Student: The target is an exosome protein from an unclassified Nitrosopumilus, or possibly one domain of it: MNVVLEIGTKNYLDDLLCIKKHLSHMETLVGCHASYTLSEPSSKFGWTFFKLEFKSNLQISISEKFSDTLLKYQLNDESQTFAKFMGDYFLSRGCNVKINPVN

The starting binder is an antibody Fv: VH: QVQLVQSGAEVKKPGASVKLSCKASGFTFTSYFISWVRQAPGQGLEWMGEIYPEVGFKNYAQKFQGRVTITADTSTSTAYMELSSLRSEDTAVYYCARRRRLTIGKKLYIYGRWFDSWGQGTLVTVSS VL: DIQMTQSPSSLSASVGDKVTITCHASQGIRKMLAWYQQKPGKAPKPLIYAASTLQSGVPSRFSGGGSGADYTLTISSLQPEDFATYYCQQTLSYPFTFGQGTKVEIK

Co-folded model of the target and the binder:
């Protein structure tokens, strides 16, 4: 089952481009290609939300590559751990988004 | 029963390449990493790199980056390691070993990585 | 890279002795630590994973402990078949480095 993250943003166009750019860099780093999808946005109360779905090859490759960081979070849930890592990754790259696991 | 059966000993000259095989049986080949570890005579163990055949993820130790290529053939349940530009210091026994992928759960340390099964080793001798 | 340093490099002990081998990592490794036994001419054999969990089929005289950067392997009552070289390995982050080994010899 693919991992799905919900992304919240107040600046959809800038953050979407930021996310696409840094997912492309991540795929190159871990040797994946075309292994994620992005949903249509929806807006509520000044926020725009969309979903980022990872195919298993991308999620596994990221998790193995960055295992030391993932384990430092000391979270007892794989989805929460992966969501926190991707959130921190995007923030460190200037993508000012909020990220939560869907499942 | 889990088995990793490696190809036979090789004698090579400096500058040549060698390609070793590791045939897996008794487990689902695609569900485990296959790692390569070498041991020079009288020396310790040195991790070289690995592959996860289900998704094709690979990682190499930086020392071997550019000289090592690890591949897998899922139809034959066989992993391969090729080492190029051989030198006399590459003389060693080369092992393949398997490990599970990282799994995060309530007791993270219980699901740690380790090499739970090893091949018998393949001696590669590099001399002029 | 995470460096793994074992101590001692070798030791001599008698059958029945308690033997302790230590493994120091250059940073904390969160118990992502395995121990292997290797006899001459043979592949390494797993003994302990996750710092303290015995591999199935390993005698209960073997135990592991430690946390952070410092780990131990203990053999509570050395037997003739424990005559081997022991390696620790970290698997927290790439590359998965080994200690240099500890050779255990019987007096």
């Amino acid at each position: 089952m693919n991992v799905v993250l919900e992304i919240g943003t107040k600046n959809y166009l800038d953050d979407l481009l930021c996310i696409k750019k840094h997912l492309s860099h991540m795929e190159t780093l871990v040797g994946c290609h075309a292994s994620y999808t992005l949903s249509e946005p929806s807006s509520k109360f000044g926020w725009t939300f969309f979903k980022l779905e990872f195919k298993s090859n991308l999620q596994i490759s990221i998790s193995e590559k960055f295992s030391d960081t993932l384990l430092k979070y000391q979270l007892n849930d794989e989805s929460q751990t992966f969501a926190k890592f991707m959130g921190d990754y995007f923030l460190s790259r200037g993508c000012n988004v909020k990220i939560n696991p869907v499942n | 029963q889990v088995q990793l059966v490696q190809s036979g000993a090789e004698v090579k000259k400096p500058g040549a390449s060698v390609k070793l095989s590791c045939k897996a049986s008794g487990f689902t080949f695609t569900s485990y990493f296959i790692s390569w570890v070498r041991q020079a005579p009288g020396q310790g163990l040195e991790w070289m790199g690995e592959i996860y055949p289900e998704v094709g993820f690979k990682n190499y130790a930086q020392k071997f980056q550019g000289r090592v290529t690890i591949t897998a053939d899922t139809s034959t349940s066989t992993a391969y390691m090729e080492l190029s530009s051989l030198r006399s210091e590459d003389t060693a026994v080369y092992y393949c070993a398997r490990r599970r992928r990282l799994t995060i759960g309530k007791k993270l340390y219980i699901y740690g990585r380790w090499f739970d099964s090893w091949g018998q080793g393949t001696l590669v001798t590099v001399s002029s | 890279d995470i460096q793994m340093t074992q101590s001692p490099s070798s030791l001599s002990a008698s059958v029945g002795d308690k033997v302790t081998i230590t493994c120091h990592a250059s940073q904390g490794i969160r118990k992502m630590l395995a121990w292997y036994q290797q006899k001459p001419g043979k592949a390494p054999k797993p003994l302990i994973y996750a710092a303290s969990t015995l591999q199935s089929g390993v005698p209960s005289r073997f135990s592991g402990g430690g946390s952070g950067a410092d780990y131990t392997l203990t053999i509570s009552s050395l037997q003739p078949e424990d005559f081997a070289t022991y390696y620790c390995q970290q698997t927290l982050s790439y590359p998965f480095t080994f200690g240099q080994g500890t050779k255990v010899e019987i007096k």

Where do they meet?

Tutor: On a mostly helical surface, where the target's acidic E64, D68 and E78 lie among hydrophobic I60, L70 and L71. Binder residues carry H: or L: for the heavy or light chain, numbered sequentially along each; target residues have no prefix. CDR-H2 covers I60 and its neighbours, CDR-H3 reaches from there to E78 and T81, and the light chain meets D68 and L71. All structures and binding effects here come from a computer model, with nothing measured.

Student: What happens with H:F33V, H:R99L and H:L108I?

Tutor: H:F33 in CDR-H1 rests against E64. In CDR-H3, H:R99 forms a salt bridge with E64 and H:L108 touches L71. Predicted binding is far weaker, so the starting design stays. No reliable pose emerges, but removing two partners of E64 is a plausible cause.

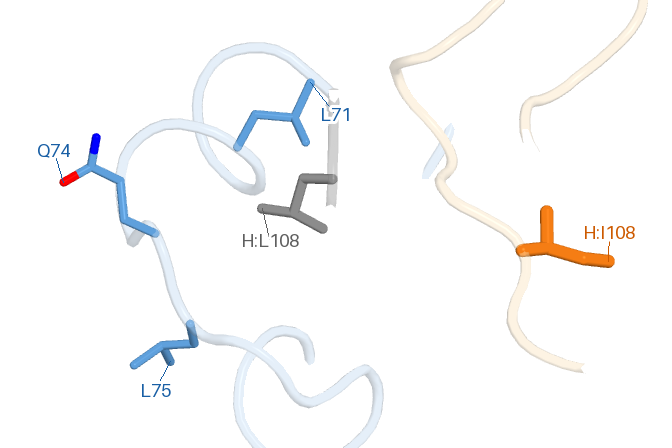
H:L108I overlaid on the earlier pose near L71, Q74 and L75, with the old side chain gray, the new one orange and target residues blue. Dashes in these pictures mark polar contacts in a single prediction; the description keeps to bonds found in a majority of the models.

Student: And H:N59W with H:R99N?

Tutor: H:N59 in CDR-H2 grazes K65, while H:R99 pairs with E64. This variant underperforms badly in silico, and its placement is uncertain. Asparagine cannot replace arginine's charge, and tryptophan may be too bulky beside K65.

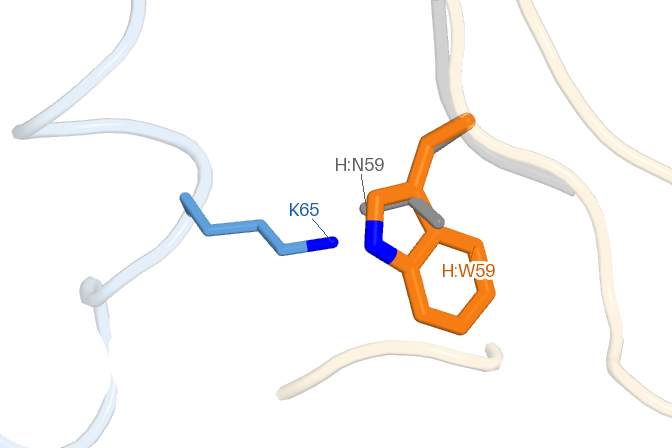
H:N59W overlaid on the earlier pose beside K65.

Student: What about H:F57Y and H:L102G?

Tutor: H:F57 in CDR-H2 lies across S61, E64 and K65. H:L102 in CDR-H3 contacts S67 and makes a backbone hydrogen bond to E64. Computed binding goes down sharply, leaving no trustworthy pose. Glycine may loosen the loop, or the added hydroxyl may fit poorly.

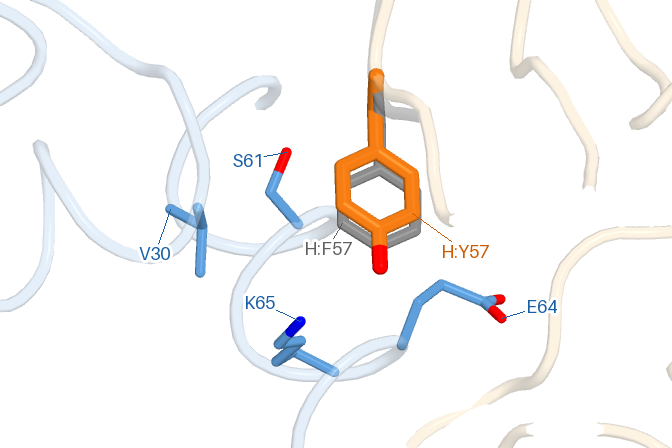
H:F57Y overlaid on the earlier pose near V30, S61, E64 and K65.

Student: How does H:L102V with L:L92I fare?

Tutor: H:L102 sits at E64 and S67. L:L92 in CDR-L3 touches D68 and L71, with a backbone hydrogen bond to S67. The variant is predicted to bind much worse, and its contacts are unresolved. Both replacements branch close to the backbone, which could disturb the hydrogen bonds these positions make.

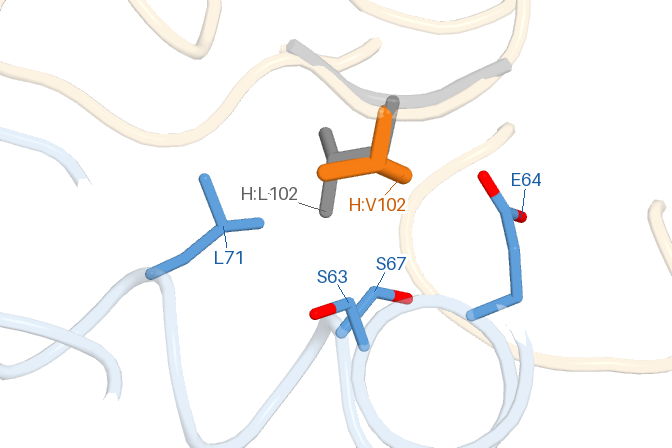
H:L102V with S63, E64, S67 and L71.

Student: Suppose the changes are H:R99E and H:G105I?

Tutor: H:R99 bridges to E64, and H:G105 brushes the target loop at L75 and N76. Predicted binding is much weaker, without a dependable pose. Glutamate probably repels E64, though replacing a flexible glycine could also strain CDR-H3.

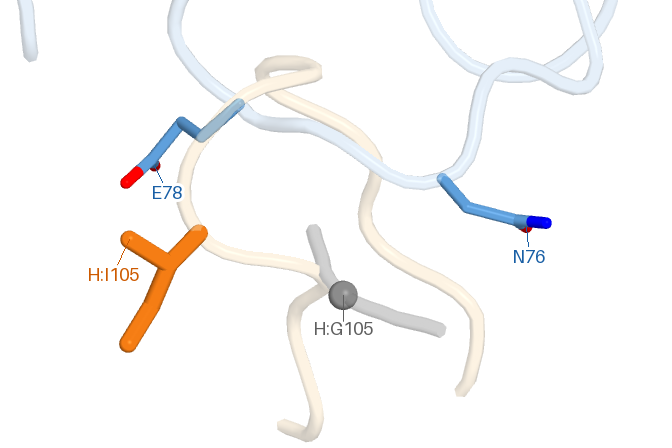
H:G105I overlaid on the earlier pose near N76 and E78.

Student: What do H:K106T and H:R113H do?

Tutor: Both are in CDR-H3. H:K106 just reaches N76, whereas H:R113 forms a salt bridge with E64 and hydrogen bonds to its backbone and to S67. The variant underperforms in silico. H:T106 has no stable contact, H:H113 only skims E64 and S67, and L:R30 loses its packing against L71. The shorter, mostly neutral histidine likely cannot sustain arginine's network.

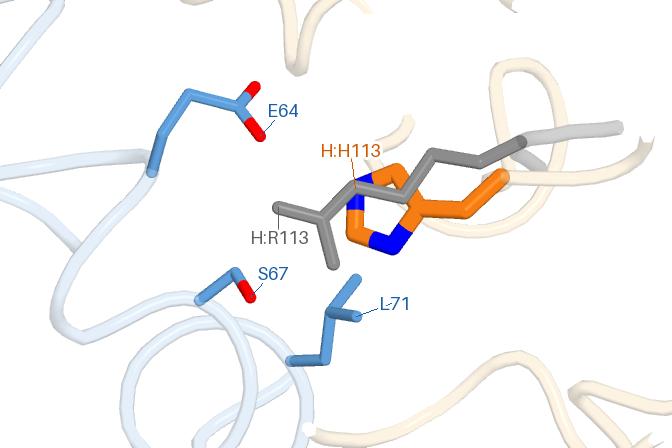
H:R113H with E64, S67 and L71.

Student: And H:S31D with H:T103R?

Tutor: Neither H:S31 in CDR-H1 nor H:T103 in CDR-H3 touches the target consistently. Computed binding goes up, making this the best design so far, and both changes carry forward. H:D31 still makes no steady contact, and H:R103 only grazes E78. Attraction to that glutamate may help, but the contacts explain little.

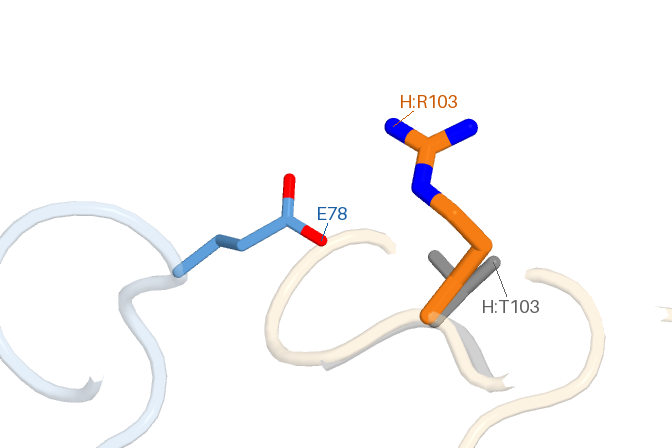
H:T103R beside E78.

Student: From there, what about H:I104F and L:L92M?

Tutor: H:I104 in CDR-H3 nestles against L70, E78 and T81, while L:L92 engages S67, D68 and L71. This is predicted to bind worse than the best design so far. H:F104 keeps its neighbours and adds L71, but H:F104's gain comes with losses in the light chain: L:M92 lacks the backbone hydrogen bond and close packing, and L:R30 no longer packs against L71. Those losses seem the likelier cause.

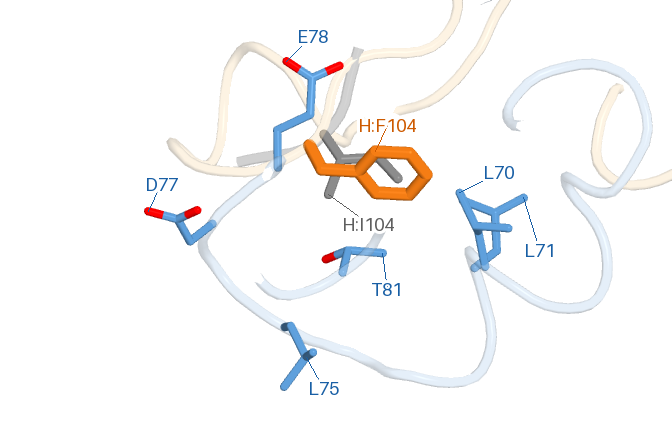
H:I104F with L70, L71, E78 and T81.

Student: How about H:L102F and H:R103S?

Tutor: H:L102 now touches both S67 and L71 and retains its backbone bond to E64; H:R103 lies at the edge of E78. Computed binding drops steeply. Yet H:F102 keeps those contacts and adds S63 and L70, and H:S103 hydrogen bonds to E78. The contacts don't explain the drop, though lost positive charge or crowding might.

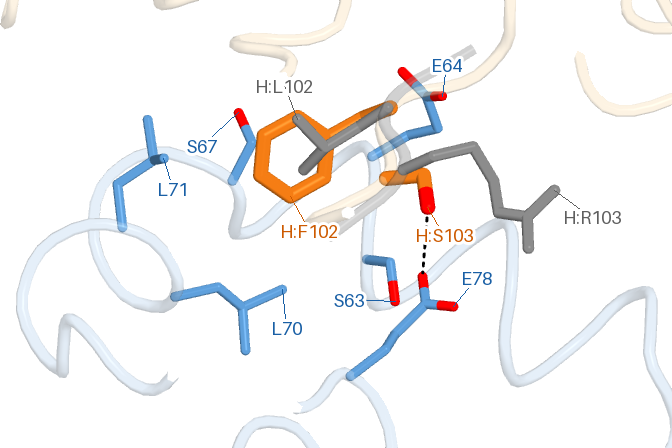
H:L102F and H:R103S with S63, E64, S67, L70, L71 and E78.

Student: What comes of H:I104S, H:Y111W and L:Y94N?

Tutor: H:I104 covers L70, E78 and T81, H:Y111 in CDR-H3 leans on L71, and L:Y94 in CDR-L3 brushes E64 and K65. The variant underperforms by a wide margin in silico and cannot be placed reliably. Small, polar serine may leave L70 uncovered, but any of the three could contribute.

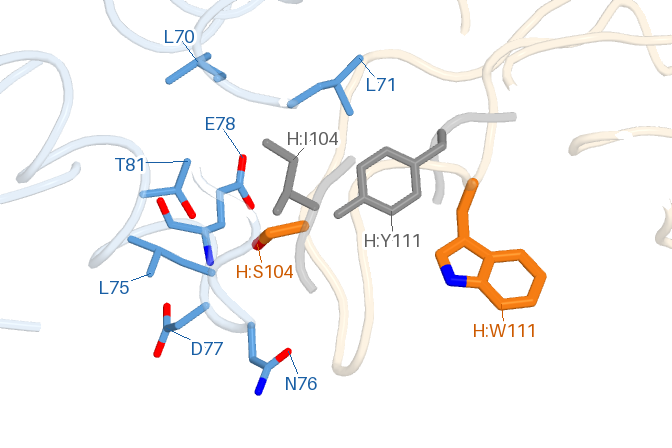
H:I104S and H:Y111W with L70, L71, E78 and T81.

Student: And H:R103T with H:I104L?

Tutor: H:R103 lightly touches E78, next to where H:I104 meets L70, E78 and T81. Predicted binding is weaker. H:T103 still grazes E78, and H:L104 keeps the isoleucine's contacts while adding S63. With no contact obviously missing, the cost may lie in charge or side-chain shape.

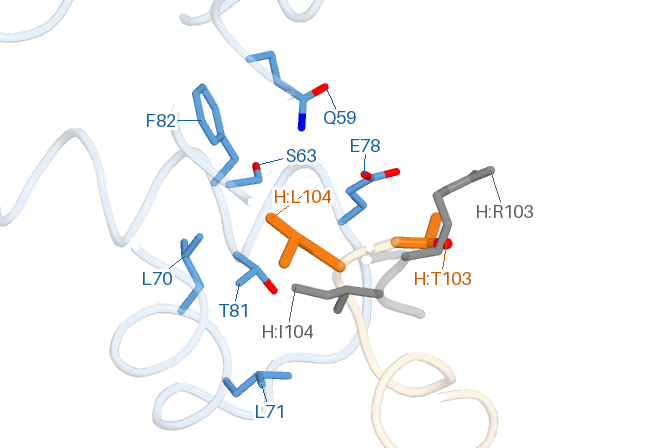
H:R103T and H:I104L with S63, L70, E78 and T81.

Student: What is the effect of H:N59H and H:I104R?

Tutor: H:N59 hardly reaches K65, and H:I104 supplies a nonpolar surface to L70, E78 and T81. The variant is predicted to bind far worse. H:H59 settles against K65. H:R104 touches E78 and hydrogen bonds to the L70 backbone, but gives up packing against L70 and T81. That suggests positive charge is no substitute for hydrophobic fit here, even beside a glutamate.

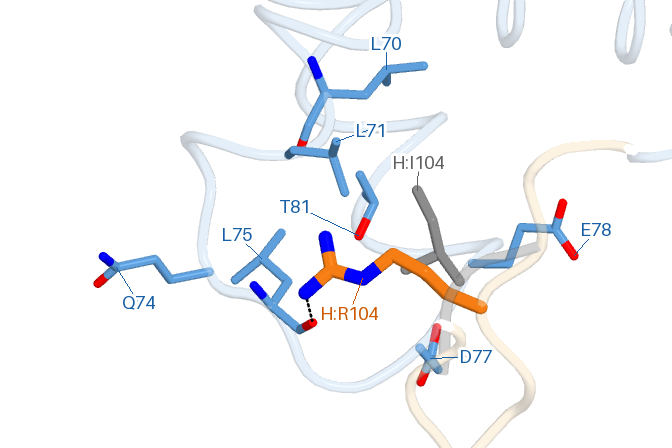
H:I104R with L70, L71, E78 and T81.

Student: What about H:R99S, H:I104T and H:G105Y?

Tutor: H:R99 pairs with E64, H:I104 occupies the patch around L70, and H:G105 skims N76. Computed binding goes down greatly, with no credible pose. Lost charge, a more polar residue facing L70 and a stiffer loop are all possible reasons.

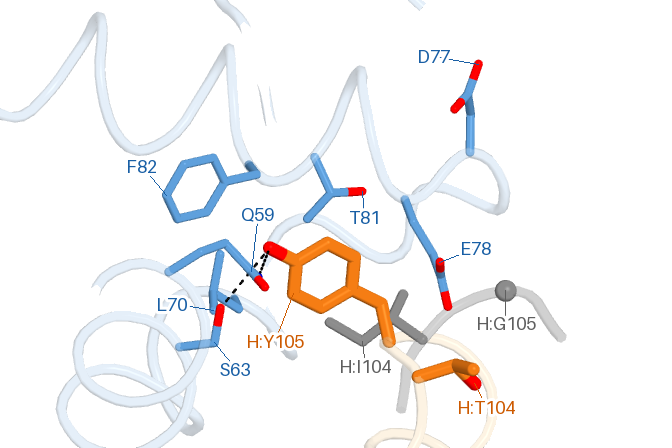
H:I104T and H:G105Y with S63, L70, D77, E78 and T81.

Student: And H:F57R with H:R113L?

Tutor: H:F57 spans S61, E64 and K65, while H:R113 bonds to E64 and S67. Predicted binding is far weaker, and the new contacts are uncertain. Leucine cannot make arginine's polar bonds, and adding an arginine in place of the flat ring apparently does not compensate.

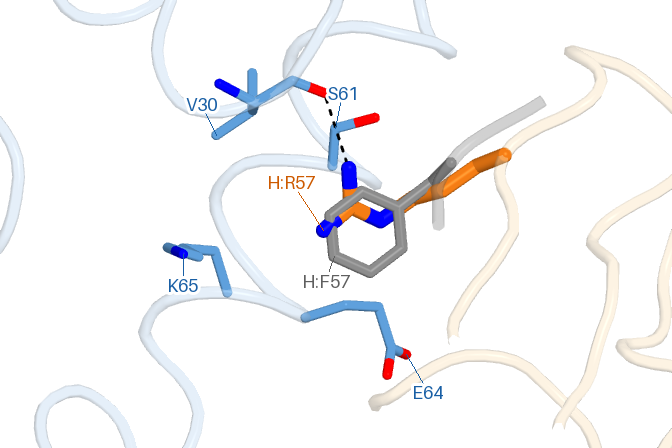
H:F57R with V30, S61, E64 and K65.

Student: How do H:F57Y, H:R113E and L:L92F fare together?

Tutor: H:F57 covers S61, E64 and K65, H:R113 holds E64 and S67, and L:L92 meets S67, D68 and L71. The combination underperforms heavily in silico and yields no convincing pose. A glutamate near E64 and D68 is probably repelled, although the other changes may share the blame.

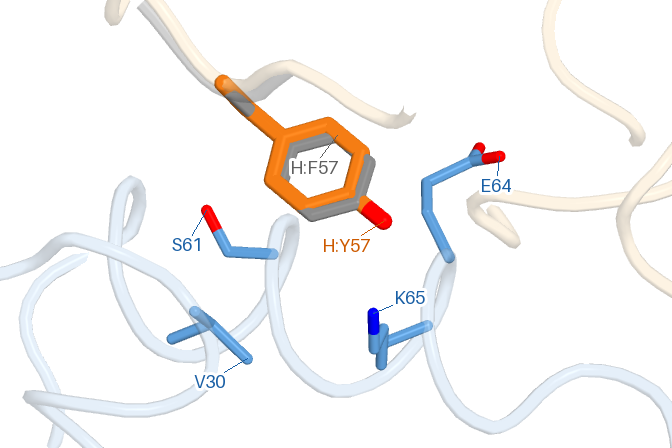
H:F57Y overlaid on the earlier pose beside V30, S61, E64 and K65.

Student: What happens with L:T53N and L:Y94H?

Tutor: L:T53 in CDR-L2 has no lasting contact, and L:Y94 only brushes E64 and K65. This variant outperforms the best design so far in silico, so both changes are kept. L:N53 stays out of steady contact, but L:H94 hydrogen bonds to D68, with a backbone bond as well. H:R113 switches its salt bridge from E64 to D68, and H:I104 gains a backbone bond to E78. H:R99 loses its bridge to E64, while the acidic H:E50 no longer sits close to that glutamate. Better engagement of D68 and less repulsion likely outweigh the lost bridges.

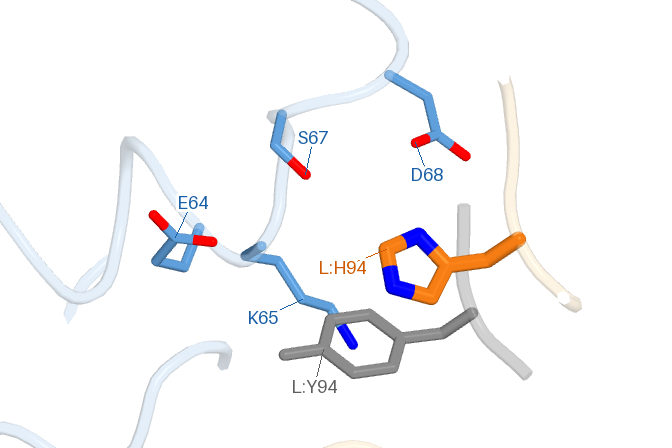
L:Y94H with E64, K65, S67 and D68.

Student: From there, what about H:I104F, H:L108N and L:R30S?

Tutor: H:I104 now touches E78 and T81, with its backbone bond to E78, and H:L108 has no stable contact. L:R30 in CDR-L1 bonds to the L71 backbone and rests on Q74. Predicted binding is stronger, and all three changes carry forward. H:F104 spreads over S63, S67, L70, E78 and T81, while H:N108 and L:S30 make no steady contact. H:R101 gains a salt bridge to E64 as H:L102 lets go of E64 and S67. The ring's broader packing may be responsible, but H:I104F also appears in an underperforming variant with L:L92M, so its surroundings seem to matter.

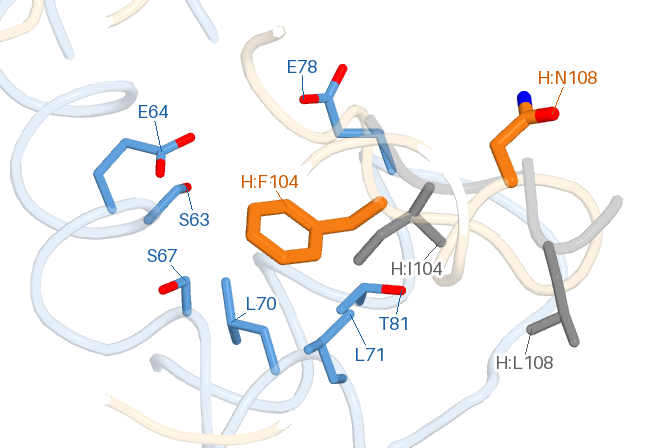
H:I104F and H:L108N with S63, S67, L70, L71, E78 and T81.

Student: And H:F33L, H:R101I and H:R103F?

Tutor: H:F33 touches E64. H:R101 lies along I60 and forms a salt bridge with E64, and H:R103 now forms one with E78. Computed binding falls sharply. H:L33 still meets E64 and H:I101 meets I60, but H:F103 has no steady partner. The pose shifts, taking H:V55 off N57 and I60, while H:R99 and H:L102 regain their bonds to E64. Losing both arginines probably costs more than those bonds return.

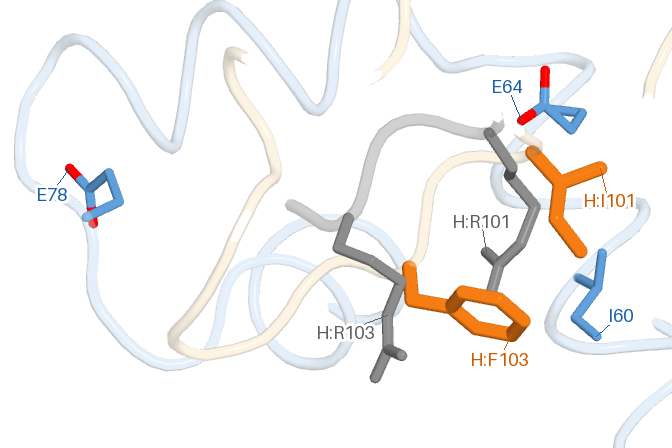
H:R101I and H:R103F with I60, E64 and E78.

Student: Which design is best overall?

Tutor: The one carrying H:S31D, H:T103R, H:I104F, H:L108N, L:R30S, L:T53N and L:Y94H. It is predicted to bind far better than the start, with a confidently modelled interface: VH: QVQLVQSGAEVKKPGASVKLSCKASGFTFTDYFISWVRQAPGQGLEWMGEIYPEVGFKNYAQKFQGRVTITADTSTSTAYMELSSLRSEDTAVYYCARRRRLRFGKKNYIYGRWFDSWGQGTLVTVSS VL: DIQMTQSPSSLSASVGDKVTITCHASQGISKMLAWYQQKPGKAPKPLIYAASNLQSGVPSRFSGGGSGADYTLTISSLQPEDFATYYCQQTLSHPFTFGQGTKVEIK

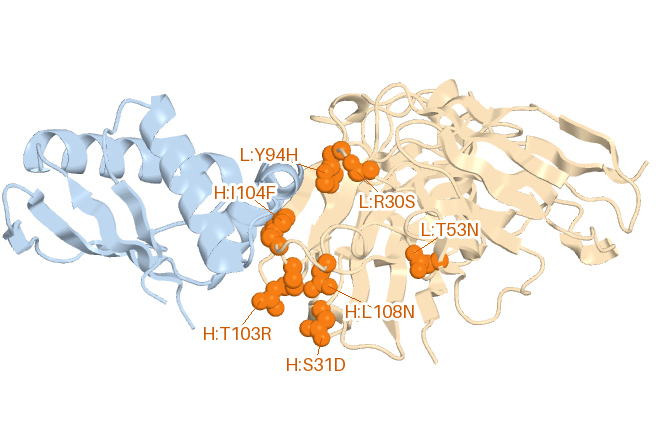
The whole final complex, with the target pale blue, the binder pale orange and side chains that differ from the start as orange spheres.

Student: So what does this target want from a binder?

Tutor: The predictions favor an arginine for each of its three acidic anchors: H:R101 at E64, H:R113 at D68 and H:R103 at E78, with L:H94 adding hydrogen bonds to D68. Between them they favor hydrophobic packing. H:Y52 and H:V55 cover I60, H:F57 lies across S61, E64 and K65, H:F104 covers L70 and T81, and H:L102, H:Y109 and L:M32 surround L71.

They disfavor neutral or acidic replacements for those arginines or H:R99, and polar or charged side chains in place of H:F104. Every variant altering H:F57, H:L102 or L:L92 also underperforms in silico, even with conservative replacements. Because the changes always come in groups, each single-position preference is an inference, but together they favor matching the target's negative charges while keeping its hydrophobic patches covered.